A two-helix minibinder on a tyrosine phosphatase, substitution by substitution

The most distinctive residue of this site is a loop tryptophan: a broad, flat aromatic side chain that offers a binder a large greasy surface. The target is low molecular weight phosphotyrosine protein phosphatase from Endopterygota, an enzyme that removes phosphate from tyrosine. Every structure and every verdict on binding below is computed; nothing here has been measured.

Target sequence: MAEVNLFQRHRYLSANYSENRTVQMADKKKALFICLGNICRSPIAEAVFLKTIREAGVADQWEVDSAAIGGWHVGNLPDHRALATMKKHELPYENRARQITKNDFNHYDYIFGMDQENMSDLKSRAPKGSKAKQLFLGDYDTDAPGKIIRDPYYDQGSEGFEQCYVQCVRCCKGFLEKVERGEL

Starting binder sequence: QDFFDGFSDEEKDKLKKILKKLIKILEKIIKKLHKKGEKKGMDEEEKKILQALQEMLYIAKRMLVKLEAQ

Structure prediction before any mutation:
């Protein structure tokens, strides 16, 4: 298992950066990208947003992750077509699929769905009064606001994964711009 | 308020187990059919069967998601 002992990780952070680390964690903006299975769309969205904030020079202000609505791919790497697309676009990615938890709705500031079924599923799972804003990622597409990011899982090729990438680039940029203008 | 409100906890647990197994089996079958189709192509009946299996998989996934949301 690649997990670091959480007790030891916390102790090191507390010992070396206790006050500054706590303030930085509390001040970080936290984004979670979700899709149904966390092997096709949300890994690409996560990787694209990481690149977007790095290029904008604000990566140290963000915590970014992805997760699935359903649990049937937990522990798996992304679909090979998603991995190939991310590699083509020089997006390093090593995360494995995980399922969204109730705590995610209190930990993250922004939780993104890719389509209306994701949005309905997020609404159903969110604890009452939870912190996270549930956002439709397609609303931030500067070229095609409101367009869903279609699930390419059942495709017989890679074109749907490239389309997802292109949409995520526009959406992540549009979203970050709105946050930086204080509009979110 | 959800689709399964009339089901007992035992019925819901049994259905979750069945759906997890069904999803696993359907994923394997569809993957094998895709590989076969890539090598030899598919006739129209084979395409319809694949589409039906994919719809069954989608429905099973939707049902499991709704059960787990409770």
């Amino acid at each position: 298992m690649a997990e670091v002992n959480l007790f030891q990780r916390h102790r090191y952070l507390s010992a070396n950066y206790s006050e500054n680390r706590t303030v930085q964690m509390a001040d970080k903006k936290k984004a979670l990208f979700i899709c149904l299975g966390n092997i096709c769309r949300s890994p690409i969205a996560e990787a694209v947003f990481l690149k977007t904030i790095r290029e904008a020079g604000v990566a140290d202000q963000w915590e970014v992750d992805s997760a699935a609505i359903g649990g049937w791919h937990v522990g798996n790497l992304p679909d090979h077509r998603a991995l190939a697309t991310m590699k083509k676009h020089e997006l390093p990615y090593e995360n494995r699929a995980r399922q969204i938890t109730k705590n995610d709705f209190n930990h993250y500031d922004y939780i993104f769905g890719m389509d209306q079924e994701n949005m309905s599923d997020l609404k159903s799972r969110a604890p009452k009064g939870s912190k996270a804003k549930q956002l439709f990622l397609g609303d931030y597409d500067t070229d095609a606001p409101g367009k869903i990011i279609r699930d390419p899982y059942y495709d017989q090729g890679s074109e749907g994964f490239e389309q997802c990438y292109v949409q995520c680039v526009r959406c992540c940029k549009g979203f970050l711009e709105k946050v930086e203008r204080g509009e979110l | 308020q959800d689709f399964f409100d009339g089901f007992s906890d035992e019925e819901k647990d049994k259905l979750k187990k069945i759906l997890k197994k069904l999803i696993k089996i359907l994923e394997k079958i569809i993957k094998k059919l895709h590989k076969k189709g890539e090598k030899k192509g598919m006739d129209e009946e084979e395409k319809k069967i694949l589409q039906a299996l994919q719809e069954m998989l989608y429905i099973a996934k939707r049902m499991l998601v709704k059960l787990e949301a409770q």

The tryptophan is W72. Around it on the target lie other loop residues, L36, I69, H73, Y153, Y154 and Q156, and a charged and polar rim that includes D79, R81, Q99, E117, D121 and R125. The binder is a 70-residue minibinder that meets this surface with two helices. In the starting design, I23 on helix 1 and K61, L64 and V65 on helix 2 pack against W72. E27 hydrogen-bonds to Y153, Q54 and L57 rest on Y154, and Y58 and R62 engage the acidic E117 and D121. This design is the first incumbent, and each mutant is compared with whichever design holds that place at the time.

The first mutant carries two substitutions on helix 2, L to R at position 57 and E to Q at position 68. In the incumbent, L57 packs on the target's Y154, and E68 hydrogen-bonds to Q99. The double mutant scores far below the incumbent in the predictions, so the starting design stays. The model finds no dependable placement for either new side chain, so there are no new contacts to read. One plausible reason is that R57 puts a charge where an apolar side chain had met a tyrosine, though the pair cannot be separated.

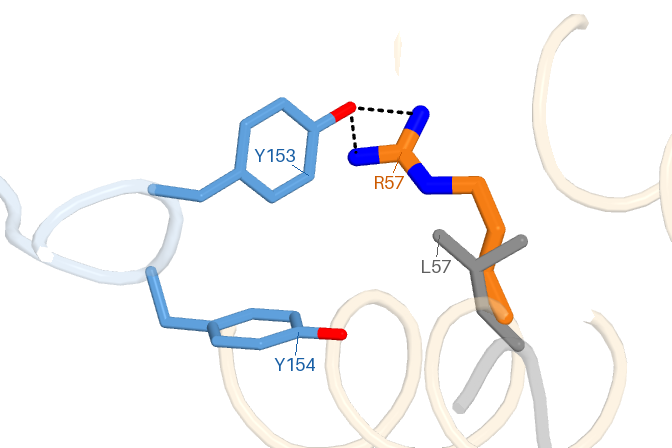
L to R at position 57, with the old side chain in gray, the new one in orange and the target's Y153 and Y154 in blue. Only one of the repeated predictions is pictured each time, with dashes for its possible hydrogen bonds; the text follows the consensus of the predictions, so the two can differ.

Next come K to H at position 31 on helix 1 and Q to G at position 54 on helix 2. K31 has no lasting contact with the target, while Q54 packs on Y154. Computed binding is essentially unchanged, and the incumbent remains. H31 also makes no lasting contact, and G54 keeps only a slight touch on Y154. Meanwhile the binder's Y58 leaves E117 for L36 and Y154, and E27 trades its packing on Y153 for a hydrogen bond to H73. These shifts may offset what the smaller G54 gives up.

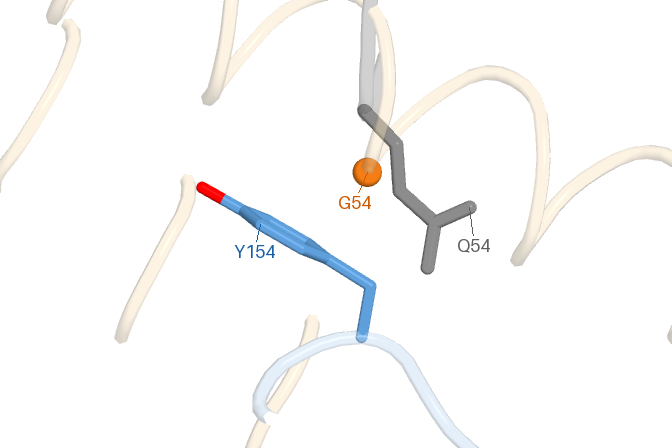
Q to G at position 54, shown with the target's Y154.

Another mutant pairs H to D at position 34 on helix 1 with R to L at position 62 on helix 2. H34 packs on the target's Q156, and R62 forms a salt bridge with D121. This mutant is a much poorer predicted binder, and the incumbent stays. D34 only grazes Q156, L62 only grazes E117, and the binder's Y58 no longer packs on E117. Leucine carries no charge to pair with D121, which probably contributes, but the share owed to D34 is unknown.

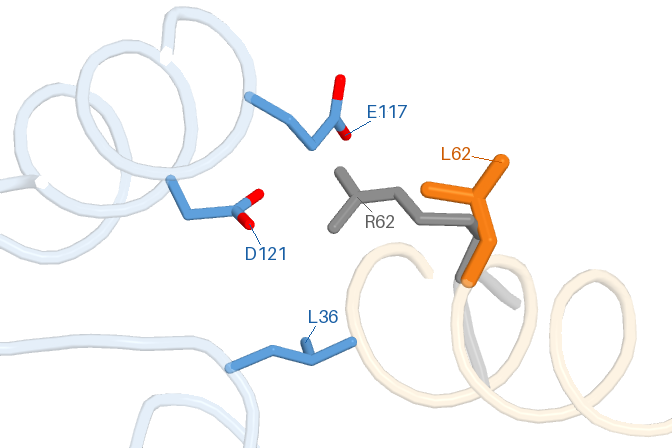
R to L at position 62, shown with the target's L36, E117 and D121.

Two helix 2 substitutions follow: K to N at position 61 and A to V at position 69. K61 lies along W72, and A69 makes faint contact with S124 and R125. Together they are expected to hurt binding badly, and the incumbent is kept. Neither new residue has a trustworthy modelled position. N61 is shorter than lysine and may reach W72 less well, but V69 could equally be involved.

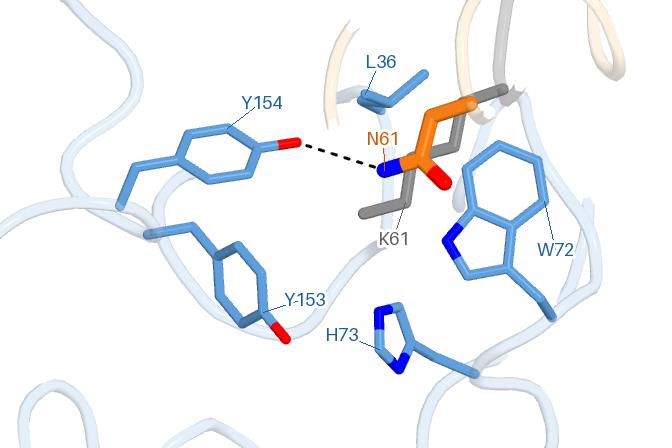
K to N at position 61, shown with the target's L36, W72, H73, Y153 and Y154.

Position 61 is now changed alone, from K to I, again starting from a lysine that packs on W72. The mutant underperforms the incumbent in silico by a plain margin and is set aside. Yet I61 packs on both L36 and W72, K24 joins it on W72, and E27 gains hydrogen bonds to W72 and H73. Against that, H34 loses Q156, Q54 loses Y154 and V65 loses W72. The likely lesson is that extra apolar contact at one position does not make up for contacts lost around it.

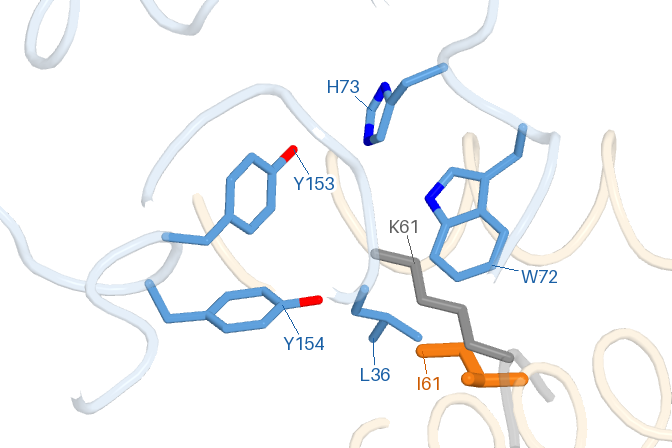
K to I at position 61, shown with the target's L36, W72, H73, Y153 and Y154.

Y to N at position 58 tests a helix 2 tyrosine that both hydrogen-bonds to and packs on the target's E117. The prediction barely moves, and the incumbent stays. N58 is smaller and only brushes Y154, but the binder's R62 now forms a salt bridge with E117. That new pairing of opposite charges may cover for the missing tyrosine.

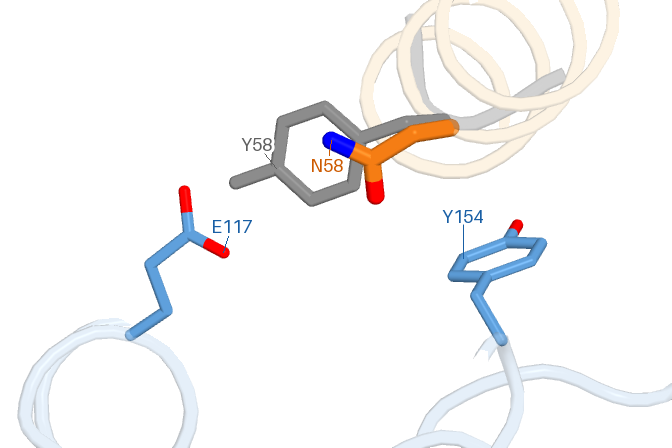
Y to N at position 58, shown with the target's E117 and Y154.

The next pair joins the two helices: E to N at position 27 on helix 1 and E to R at position 68 on helix 2. E27 hydrogen-bonds to and packs on Y153, while E68 hydrogen-bonds to Q99. Computed binding goes down sharply, and the incumbent holds. No reliable pose emerges for N27 or R68, so the contacts cannot explain the drop. R68 does reverse a charge, which may matter, but nothing here isolates it from N27.

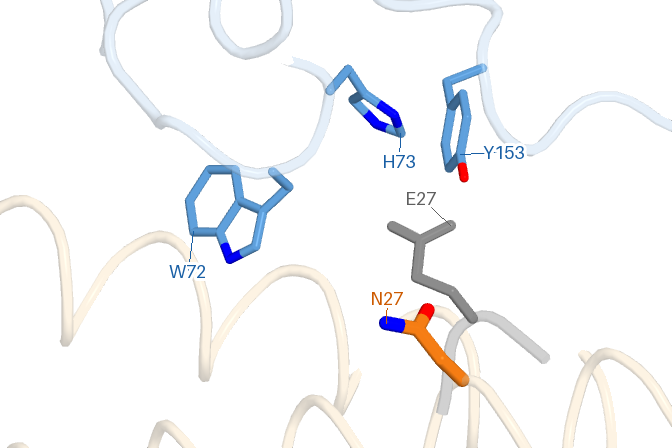
E to N at position 27, shown with the target's W72, H73 and Y153.

Q to N at position 54 and K to Q at position 61 are made together on helix 2. Q54 packs on Y154, and K61 packs on W72. This mutant outperforms the incumbent in silico and replaces it, so both substitutions are carried forward. N54 still packs on Y154, and Q61 stays on W72 while adding a hydrogen bond to Y154. Elsewhere, E27 gains a hydrogen bond to H73 but loses its packing on Y153, and Y58 moves its packing from E117 to Y154. The uncharged, polar Q61 probably helps by serving both aromatic neighbors, although N54 may share the credit.

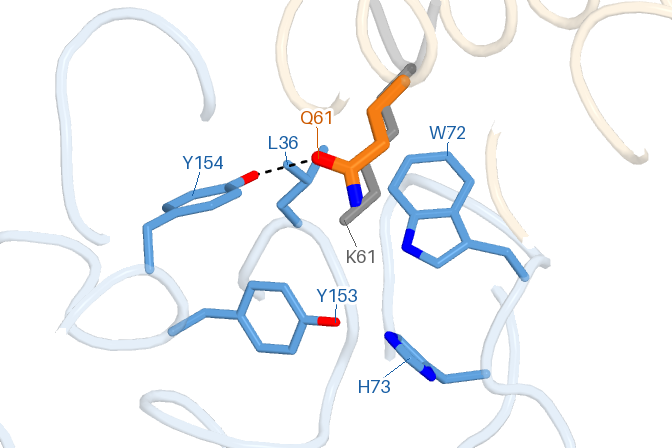
K to Q at position 61, shown with the target's L36, W72, H73, Y153 and Y154.

On this new incumbent, L to N at position 50 is combined with Q to L at position 61. L50 packs on the target's Q156, and Q61 holds W72 and Y154 as just described. The mutant scores far below the incumbent, which stays. N50 has no lasting contact, L61 packs on L36 and W72 without the hydrogen bond to Y154, and I23 comes off W72. Leucine cannot replace glutamine's polar contact, a likely part of the loss, but N50 clouds the comparison.

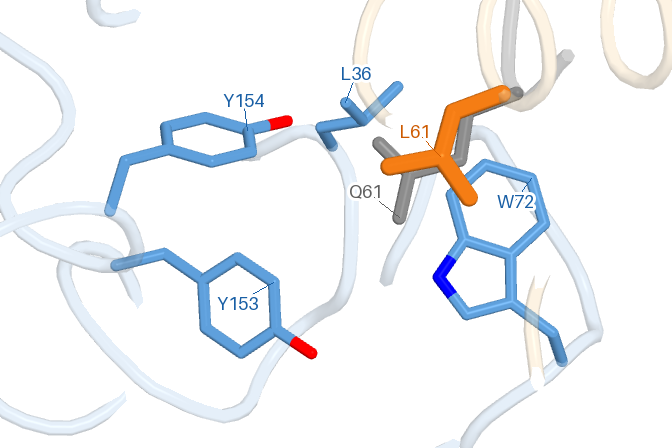
Q to L at position 61, shown with the target's L36, W72, Y153 and Y154.

E to I at position 27 stands alone. In the incumbent, E27 sits on helix 1 and hydrogen-bonds to H73 and Y153. The substitution is expected to help, and the mutant becomes the incumbent. I27 makes only light contact with W72, H73 and Y153, while the binder's R62 adds packing on E117. An apolar side chain may simply be more at ease among these aromatic residues, but such slight contacts do not fully account for the gain.

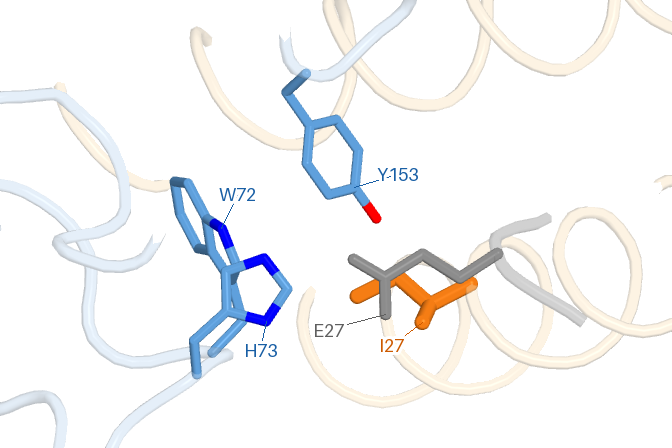
E to I at position 27, shown with the target's W72, H73 and Y153.

Two substitutions near the end of helix 1 and in the loop after it come next: H to R at position 34 and M to L at position 42. H34 packs on Q156, and M42 has no lasting contact. The pair is a better predicted binder and takes over as the incumbent. R34 forms a salt bridge with D79, packs on R81 despite their like charges, and hydrogen-bonds to the backbone of Y153; its own backbone hydrogen-bonds to Q156. L42 only skims Q156. In addition, I27 now packs on H73, E38 hydrogen-bonds to H80 and N54 hydrogen-bonds to the backbone of Y154, while Y58 leaves L36. The attraction between R34 and D79 is a likely source of the gain, though L42 was not tested apart.

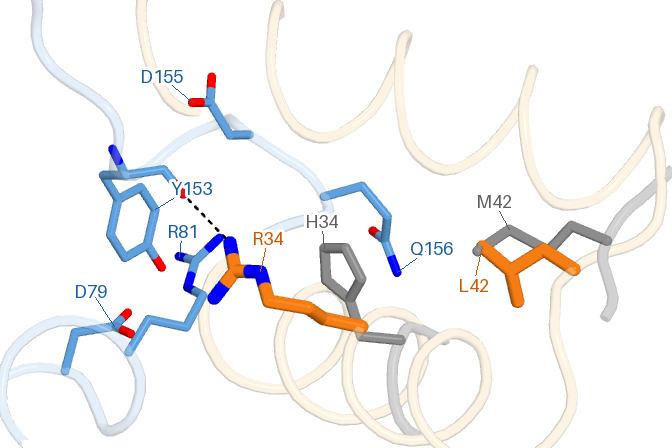
H to R at position 34 and M to L at position 42, shown with the target's D79, R81, Y153, D155 and Q156.

L to I at position 57 exchanges one apolar side chain for another of the same size. L57 packs on both Y153 and Y154. Computed binding holds level, and the incumbent is retained. I57 keeps Y154 but not Y153. The preserved apolar character probably explains why so little changes.

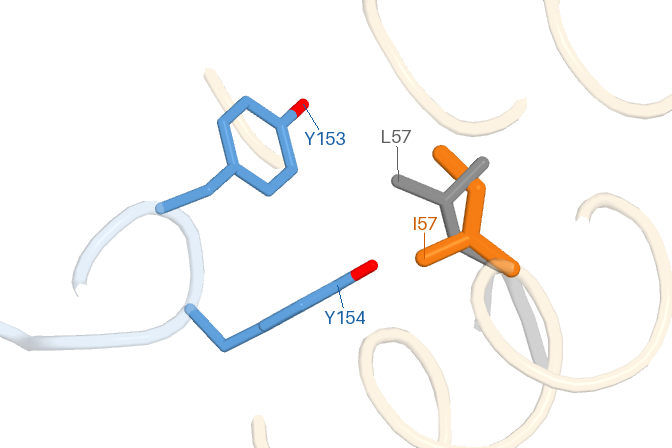
L to I at position 57, shown with the target's Y153 and Y154.

R to D at position 34 is then paired with Q to G at position 61. R34 brings the salt bridge to D79 and its neighboring contacts, while Q61 packs on W72 and hydrogen-bonds to Y154. The mutant falls far below the incumbent in predicted binding and is not kept. D34 has no lasting contact, G61 hardly meets W72, and both N54's hydrogen bond to the backbone of Y154 and L57's packing on that residue vanish. D34 carries the same charge as D79, so attraction likely gives way to repulsion, but the loss of the Q61 side chain could weigh as much.

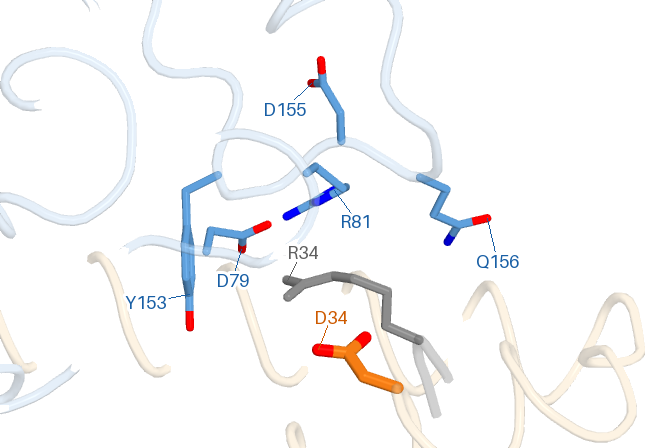
R to D at position 34, shown with the target's D79, R81, Y153, D155 and Q156.

I to L at position 23 is a gentle exchange on helix 1, where I23 packs on W72. The mutant scores about level with the incumbent, which keeps its place. L23 packs on W72 too, although the binder's L57 loses Y154. The two side chains are equally large and equally apolar, which probably makes them interchangeable here.

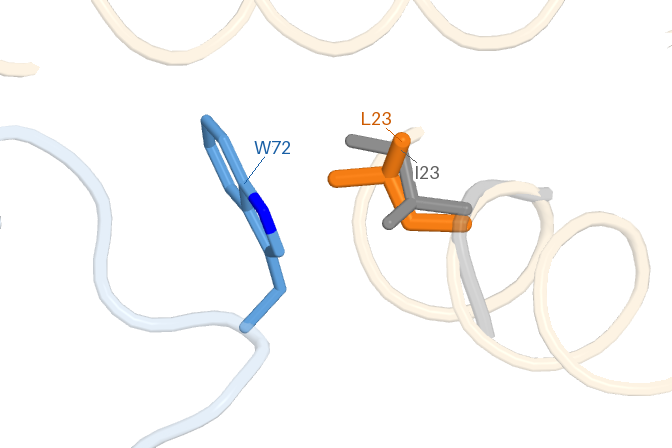
I to L at position 23, shown with the target's W72.

The same position is now changed from I to W, again replacing a residue that packs on W72. Computed binding goes down by a plain margin, and the incumbent stays. W23 packs on W72 and H73, Q61 gains a hydrogen bond to W72, and E68 gains one to Q99. However, I27 loses H73 and R34 loses its salt bridge with D79. The much larger side chain may disturb its neighbors, costing more than its added contacts return.

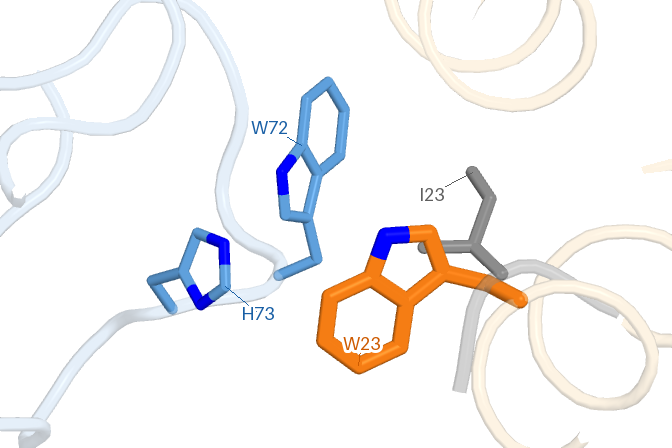
I to W at position 23, shown with the target's W72 and H73.

Finally, N to D at position 54 joins Q to M at position 61. N54 packs on Y154 and hydrogen-bonds to its backbone; Q61 packs on W72 and hydrogen-bonds to Y154. The double mutant underperforms the incumbent in silico, and the incumbent stands. D54 and M61 keep the packing but lose both hydrogen bonds. E68 gains one to Q99, yet R34 loses D79 and R81, and E38 loses H80. The loss of polar contacts is the likeliest reason, with no way to divide it between the two substitutions.

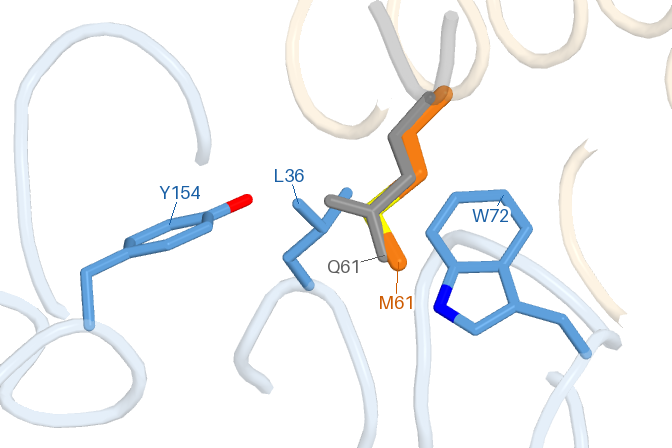
Q to M at position 61, shown with the target's L36, W72 and Y154.

The best design overall is therefore the mutant that brought in R34 and L42, on top of N54, Q61 and I27. It is predicted to bind far better than the starting design.

Final binder sequence: QDFFDGFSDEEKDKLKKILKKLIKILIKIIKKLRKKGEKKGLDEEEKKILQALNEMLYIAQRMLVKLEAQ

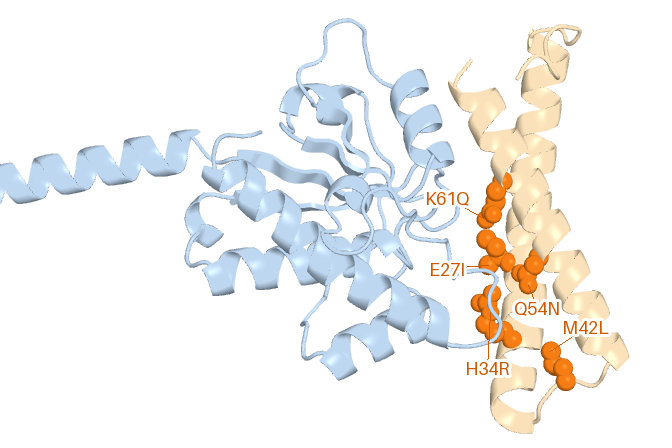
The whole final complex, with the target in pale blue, the binder in pale orange and the side chains that differ from the start as orange spheres.

What does this target want from a binder? The predictions favor an apolar patch over W72, built by I23, L64 and V65. At position 23, I and L do equally well, while W is too much of a good thing. Position 27, near H73 and Y153, favors apolar I over E. Position 57 should stay apolar to face Y154: I matches L, and the one charged variant fares badly, albeit alongside another change.

Position 61 favors Q, which can pack on W72 and hydrogen-bond to Y154. I, tested alone, is poorer than K there, and N, L, G and M all appear in losing pairs. N at position 54 suits Y154, but its own contribution is never isolated.

At the charged rim, position 34 favors R, facing D79. Both mutants with D there fare much worse, each with a second change. R62 is worth keeping opposite D121 and E117, since its only replacement, L, belongs to a losing pair. Y58 looks more replaceable. The things to avoid are negative charge near D79, oversized side chains at position 23, and swaps that gain one contact while loosening several others.